Editing a minibinder against a Nocardia DUF4254 domain-containing protein

Target, a DUF4254 domain-containing protein from Nocardia: MLWFGHDLAVLHEKRLVGRGGTGPDTDPTSIVENKRRRIELVMAIDDWIVRNLPQHRLGATLHTETVGSVIDRLAEASVRAHHALMTLDANNEMLHSAWHHLAELSDAYDDLVRDVLAGRRRLPAW

Starting binder: MEREREREREREIRRELLYLRLGAVFALVFLMVKEAAERLKDPGIDPERAEELKESARRIFSSANKSMEENGLPTFDEEEFEAELERIR

All structures and binding outcomes here were computed, and none was measured experimentally.

1. The binder with Glu35 to Phe, Ala50 to Gln and Ala57 to Gly was predicted to engage the target far less strongly than the baseline, the starting design. It had no reliable bound structure. Phe could not supply Glu35's hydrogen bond to target His82, and Gly removed the methyl touching target Trp99, so either may have mattered.

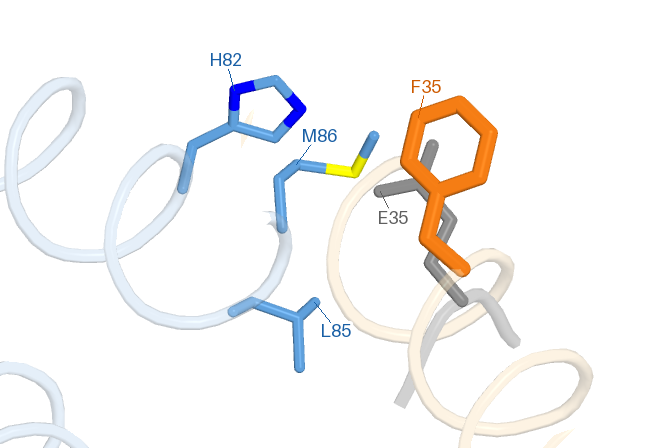
Glu35 to Phe near target His82, Leu85 and Met86, with the old side chain gray, the new one orange and target residues blue. These views use one predicted model apiece and draw its polar contacts as dashes; some don't hold up in repeat predictions, and the text doesn't count them.

2. Carrying Ile13 to Leu, Leu17 to Glu and Leu53 to Ala, the binder was greatly impaired in predicted binding, with its placement uncertain. Leu17 had rested against target Val113, and Leu53 against target Trp99. Charging one hydrophobic contact while shrinking another was plausibly costly.

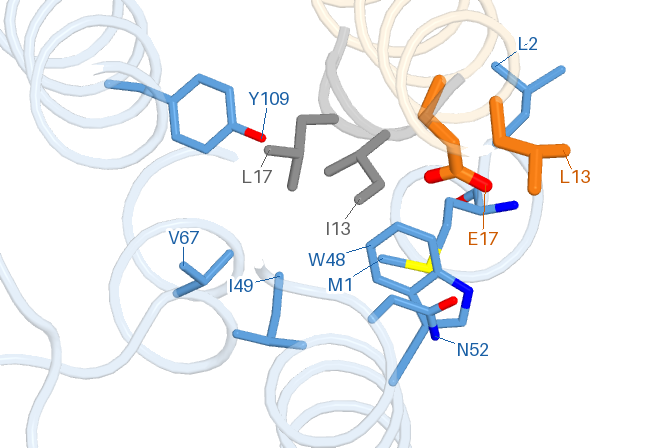
Leu17 to Glu and Ile13 to Leu, overlaid on the baseline pose near target Trp48, Asn52 and Tyr109.

3. With Glu16 to Leu, Leu17 to Trp and Ala50 to Thr, modelled binding got much worse, and no dependable complex emerged. Leu could not replace Glu16's hydrogen bond to the backbone of target Met1, and Trp may have been too bulky beside target Val113.

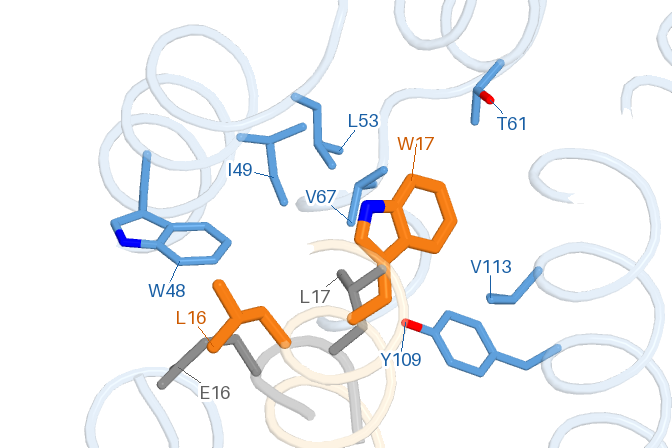
Leu17 to Trp and Glu16 to Leu near target Trp48, Tyr109 and Val113.

4. The Leu22 to Trp, Ala24 to Leu and Ser56 to Trp candidate was predicted to bind far more weakly than the baseline. Ala24 had sat against target Gly5 and Ala75, and Ser56 against target Trp99. All three edits added bulk, which suggested crowding, though no trustworthy pose confirmed it.

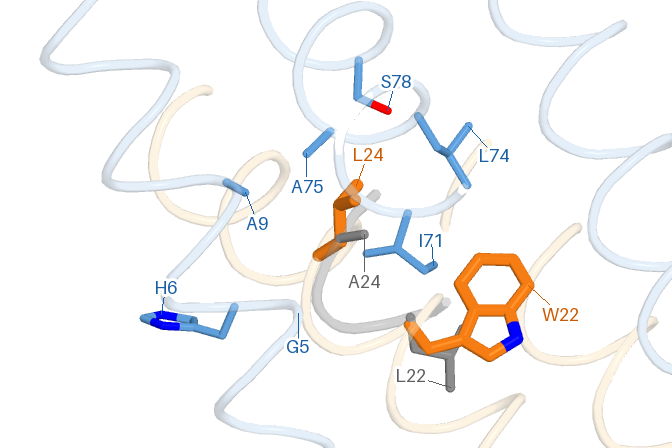
Ala24 to Leu and Leu22 to Trp near target Gly5, His6 and Ala75.

5. Carrying Arg39 to Phe, Ile45 to Gln and Asp46 to Thr, the binder was severely impaired in computed binding and could not be placed reliably. Phe lacked the donor groups for Arg39's hydrogen bond to the backbone of target Leu85, while Gln put a polar group where Ile45 had met target Ala90.

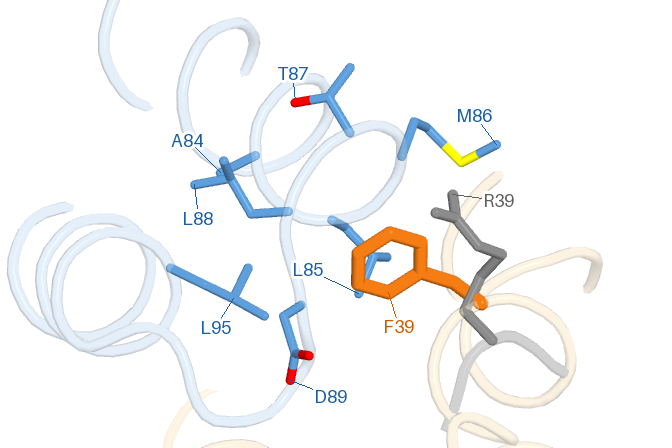
Arg39 to Phe near target Leu85, Met86 and Leu88.

6. As for Tyr19 to Trp, Arg59 to Ile and Ser67 to Tyr, predicted binding fell sharply, leaving the bound arrangement unclear. Ile could not keep Arg59's salt bridge to target Asp107. That was one possible cause, as was enlarging Tyr19 against target Leu2.

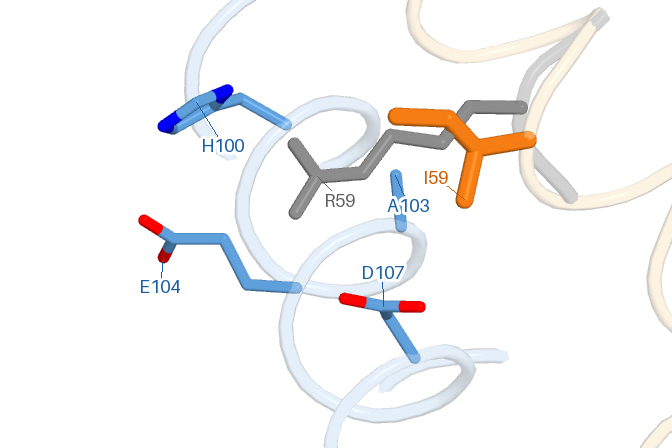
Arg59 to Ile near target Ala103, Glu104 and Asp107.

7. The Val33 to Ser, Glu35 to Arg and Ala57 to Gln candidate engaged the target far less strongly than the baseline in the prediction, with no convincing pose. It reversed the charge facing target His82 and placed polar groups near target Trp99, either of which might have hurt.

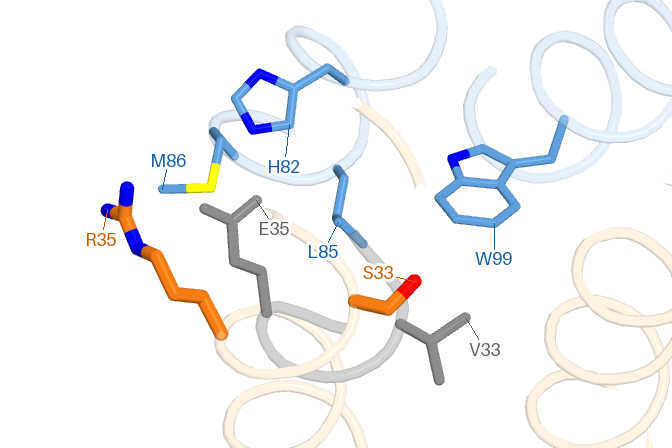
Glu35 to Arg and Val33 to Ser, overlaid on the baseline pose near target His82 and Trp99.

8. Carrying Arg21 to Val, Glu35 to Tyr and Arg39 to Trp, the binder was much poorer in modelled binding, and its position was unresolved. The replaced residues had formed a salt bridge to target Asp110 and hydrogen bonds to target His82 and Leu85. Disturbing them together may have been too much.

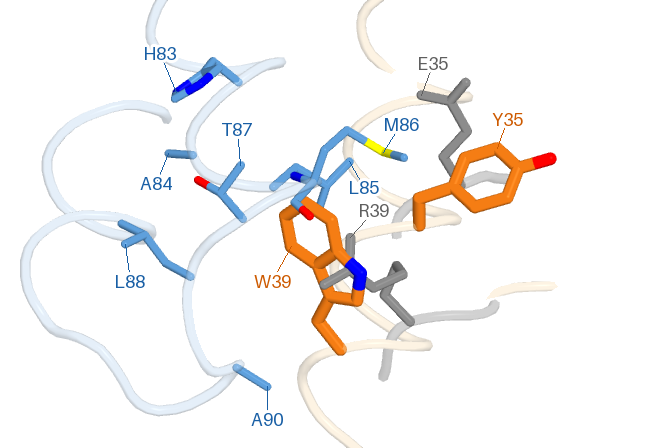
Arg39 to Trp and Glu35 to Tyr, overlaid on the baseline pose near target Leu85, Met86 and Leu88.

9. When it came to Arg14 to His, Met32 to Leu and Leu40 to Met, predicted binding got far worse, without a credible complex. The original residues had touched target Leu117, His82, Trp99 and Ala90. These contacts did not explain so large a drop from fairly mild edits.

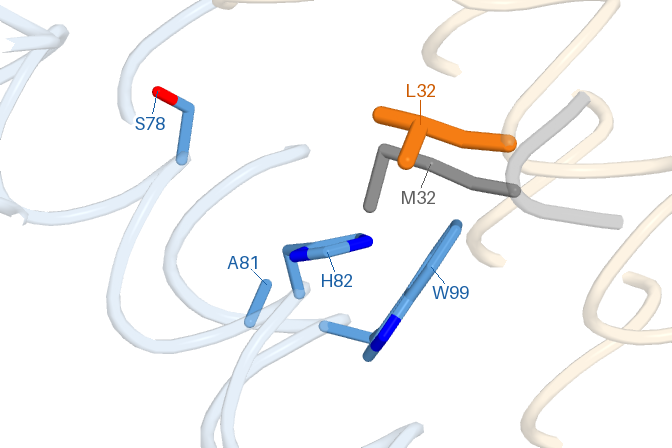
Met32 to Leu near target His82 and Trp99.

10. The Arg21 to Phe, Asp46 to Ser and Ala57 to Leu candidate was predicted to bind less strongly than the baseline. Phe21 gave up the salt bridge to target Asp110 and lay against target Leu74, Ser106 and Tyr109. Ser46 kept the backbone hydrogen bond to target Asn91, and Leu57 still met target Trp99. Binder Ser63 also lost its hydrogen bond to Asp110, so the new packing may not have repaid the polar losses.

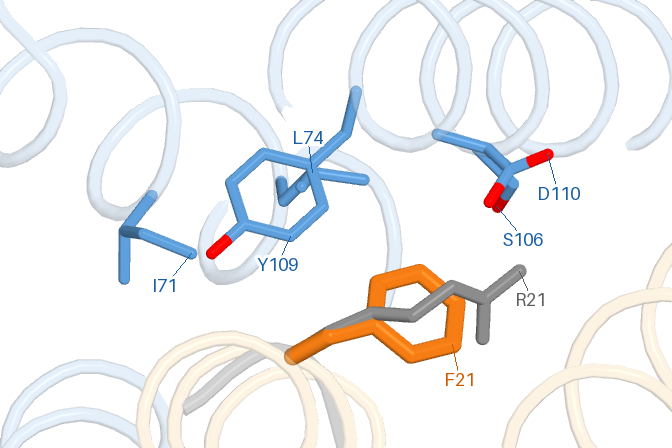
Arg21 to Phe near target Leu74, Ser106, Tyr109 and Asp110.

11. Carrying Leu20 to Ser, Ala36 to Leu and Leu53 to Trp, the binder was heavily impaired in predicted binding, with no firm placement. Leu20 had nestled among target Met1, Phe4, Ile45 and Ile71, a greasy pocket that small, polar Ser would fill poorly. The larger residues may also have crowded target Leu85 and Trp99.

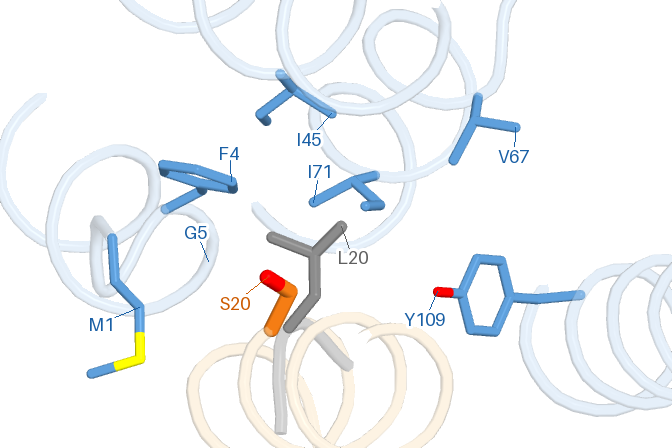
Leu20 to Ser near target Met1, Phe4, Ile45 and Ile71.

12. With Leu28 to Pro, Arg49 to Tyr and Ser56 to Asn, predicted binding got better, and this candidate became the baseline. Arg49 had touched and hydrogen-bonded to target His96, whereas Tyr lay against both His96 and target Asn91, perhaps helped by its broad ring. Asn56 kept target Trp99 and added target His100. Position 28 made no consistent target contact before or after, and the credit could not be divided.

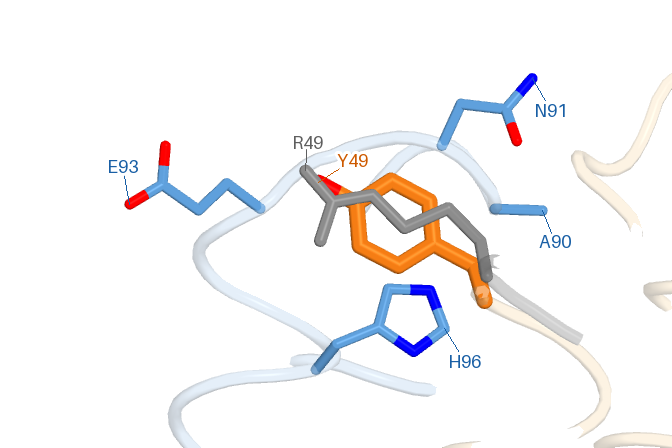
Arg49 to Tyr near target Asn91, Glu93 and His96.

13. The Arg21 to Phe, Met32 to Gln and Tyr49 to Arg candidate engaged the target less strongly than the new baseline in the model. Phe21 made the same trade as before, and Gln32 kept target His82 but left target Trp99. Arg49 formed a salt bridge with target Glu93 in place of Tyr's packing. That fitted a preference for Tyr without isolating it.

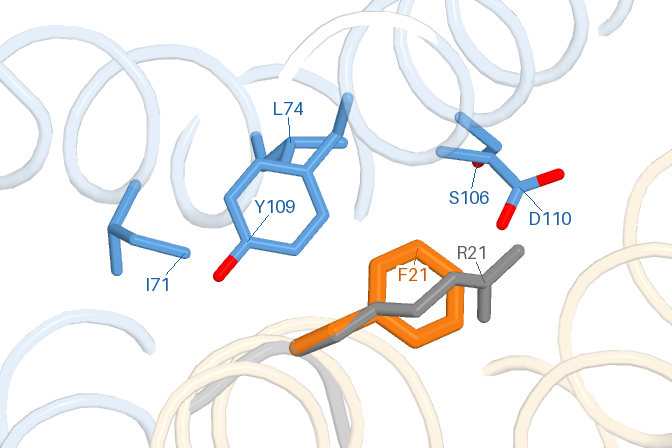
Arg21 to Phe beside target Leu74, Tyr109 and Asp110.

14. Carrying Tyr49 to Leu, Leu53 to Gln and Arg59 to Trp, the binder was greatly weakened in predicted binding and had no dependable pose. It gave up the ring beside target His96, a hydrophobic partner for target Trp99 and the salt bridge to target Asp107, all plausible contributors.

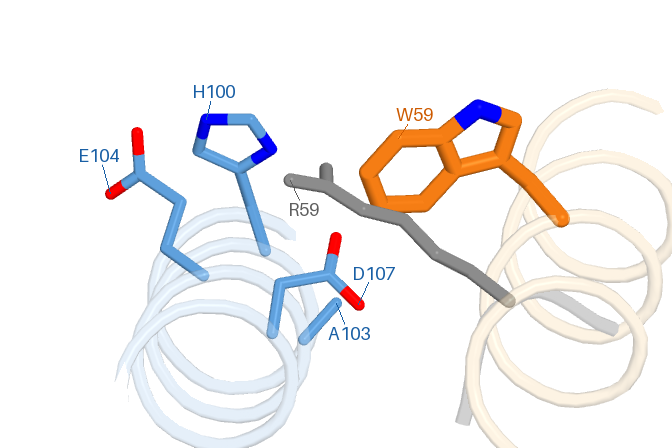
Arg59 to Trp, overlaid on the baseline pose near target Ala103, Glu104 and Asp107.

15. As for Leu17 to Ile, Gly23 to Ala and Gly44 to Ala, computed binding got worse. Ile17 added contact with target Ile49, and Ala44 kept the backbone hydrogen bond to target Asn91. Ala23 touched target Leu2, Gly5 and His6 but lost Gly's backbone hydrogen bond to His6. Its methyl may have obstructed that close approach.

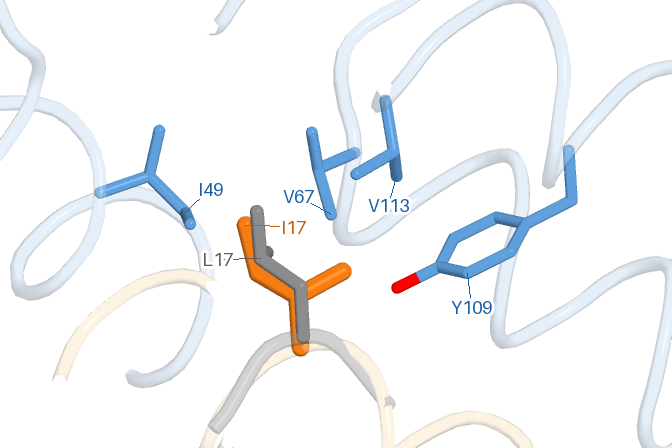
Leu17 to Ile near target Ile49, Val67, Tyr109 and Val113.

16. The Ile13 to Val, Arg21 to Phe and Ala57 to Met candidate was predicted to bind more strongly than the baseline, and replaced it. Val13 kept target Trp48 and exchanged target Leu53 for Asn52 and Leu117. Met57 offered target Trp99 a longer, flexible hydrophobic chain, and binder Ala24 gained a backbone hydrogen bond to target Ser78. Phe21 made the same contacts as in two weaker candidates, so the accompanying edits probably mattered.

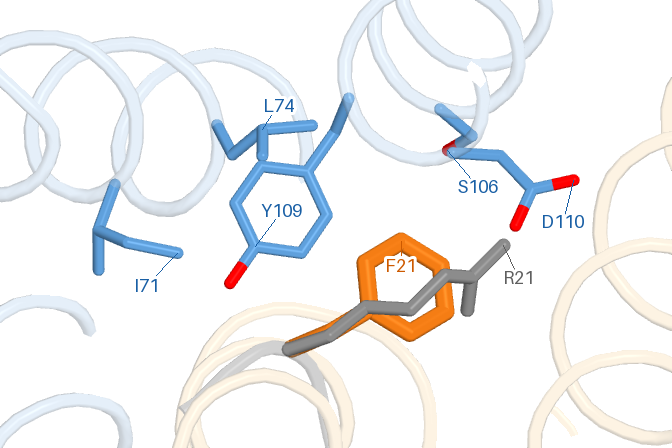
Arg21 to Phe among target Leu74, Ser106 and Tyr109.

17. Carrying Glu10 to Arg, Met32 to Gln and Pro43 to Gln, the binder was improved in predicted binding, and all three edits were kept. Glu10 had only grazed the target, but Arg hydrogen-bonded to the backbone of target Leu117. Gln43 did likewise with target Ala90, where Pro had made no lasting contact. Gln32 kept target Trp99 but lost target His82 and Leu85, so the new hydrogen bonds seemed the likelier source of the gain.

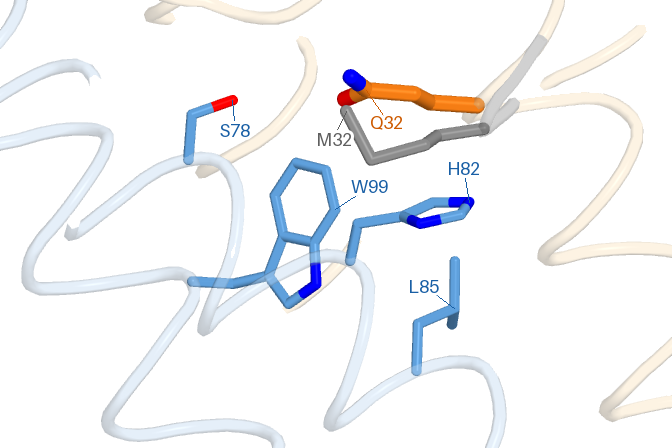
Met32 to Gln near target His82, Leu85 and Trp99.

Candidate 17 was the best overall, combining the edits of candidates 12, 16 and 17. It had a confidently modelled interface and far better predicted binding than the start.

Final binder: MERERERERRREVRRELLYLFLGAVFAPVFLQVKEAAERLKDQGIDPEYAEELKENMRRIFSSANKSMEENGLPTFDEEEFEAELERIR

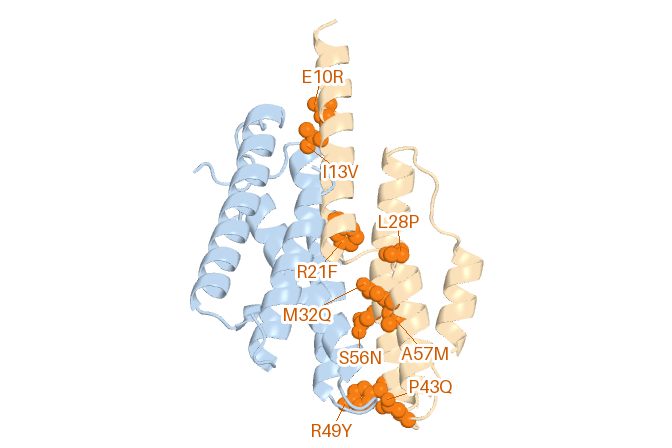
The final complex, with the target pale blue, the binder pale orange and side chains changed from the start as orange spheres.

Since edits always came in threes, the preferences for individual positions remained inferences. The predictions favored hydrophobic residues along the binder's first helix: Val13 by target Trp48, Leu17 by target Val113 and Leu20 against target Met1, Ile45 and Ile71, followed by small Gly23 and Ala24. Phe21 suited target Leu74 and Tyr109 only in some combinations. On the third helix, they favored Leu53, Met57 and Ile60 around target Trp99, with Asn56 alongside and aromatic Tyr49 at target His96.

The favored polar links were binder Glu16 to target Met1, Glu35 to target His82 and Arg59 to target Asp107, plus long hydrogen-bond donors at 10, 39 and 43 reaching the target's backbone. The predictions argued against replacing Glu16, Glu35, Arg39 or Arg59 with greasy or aromatic residues, making 17, 20 or 53 polar, and adding bulk at 23 or 24.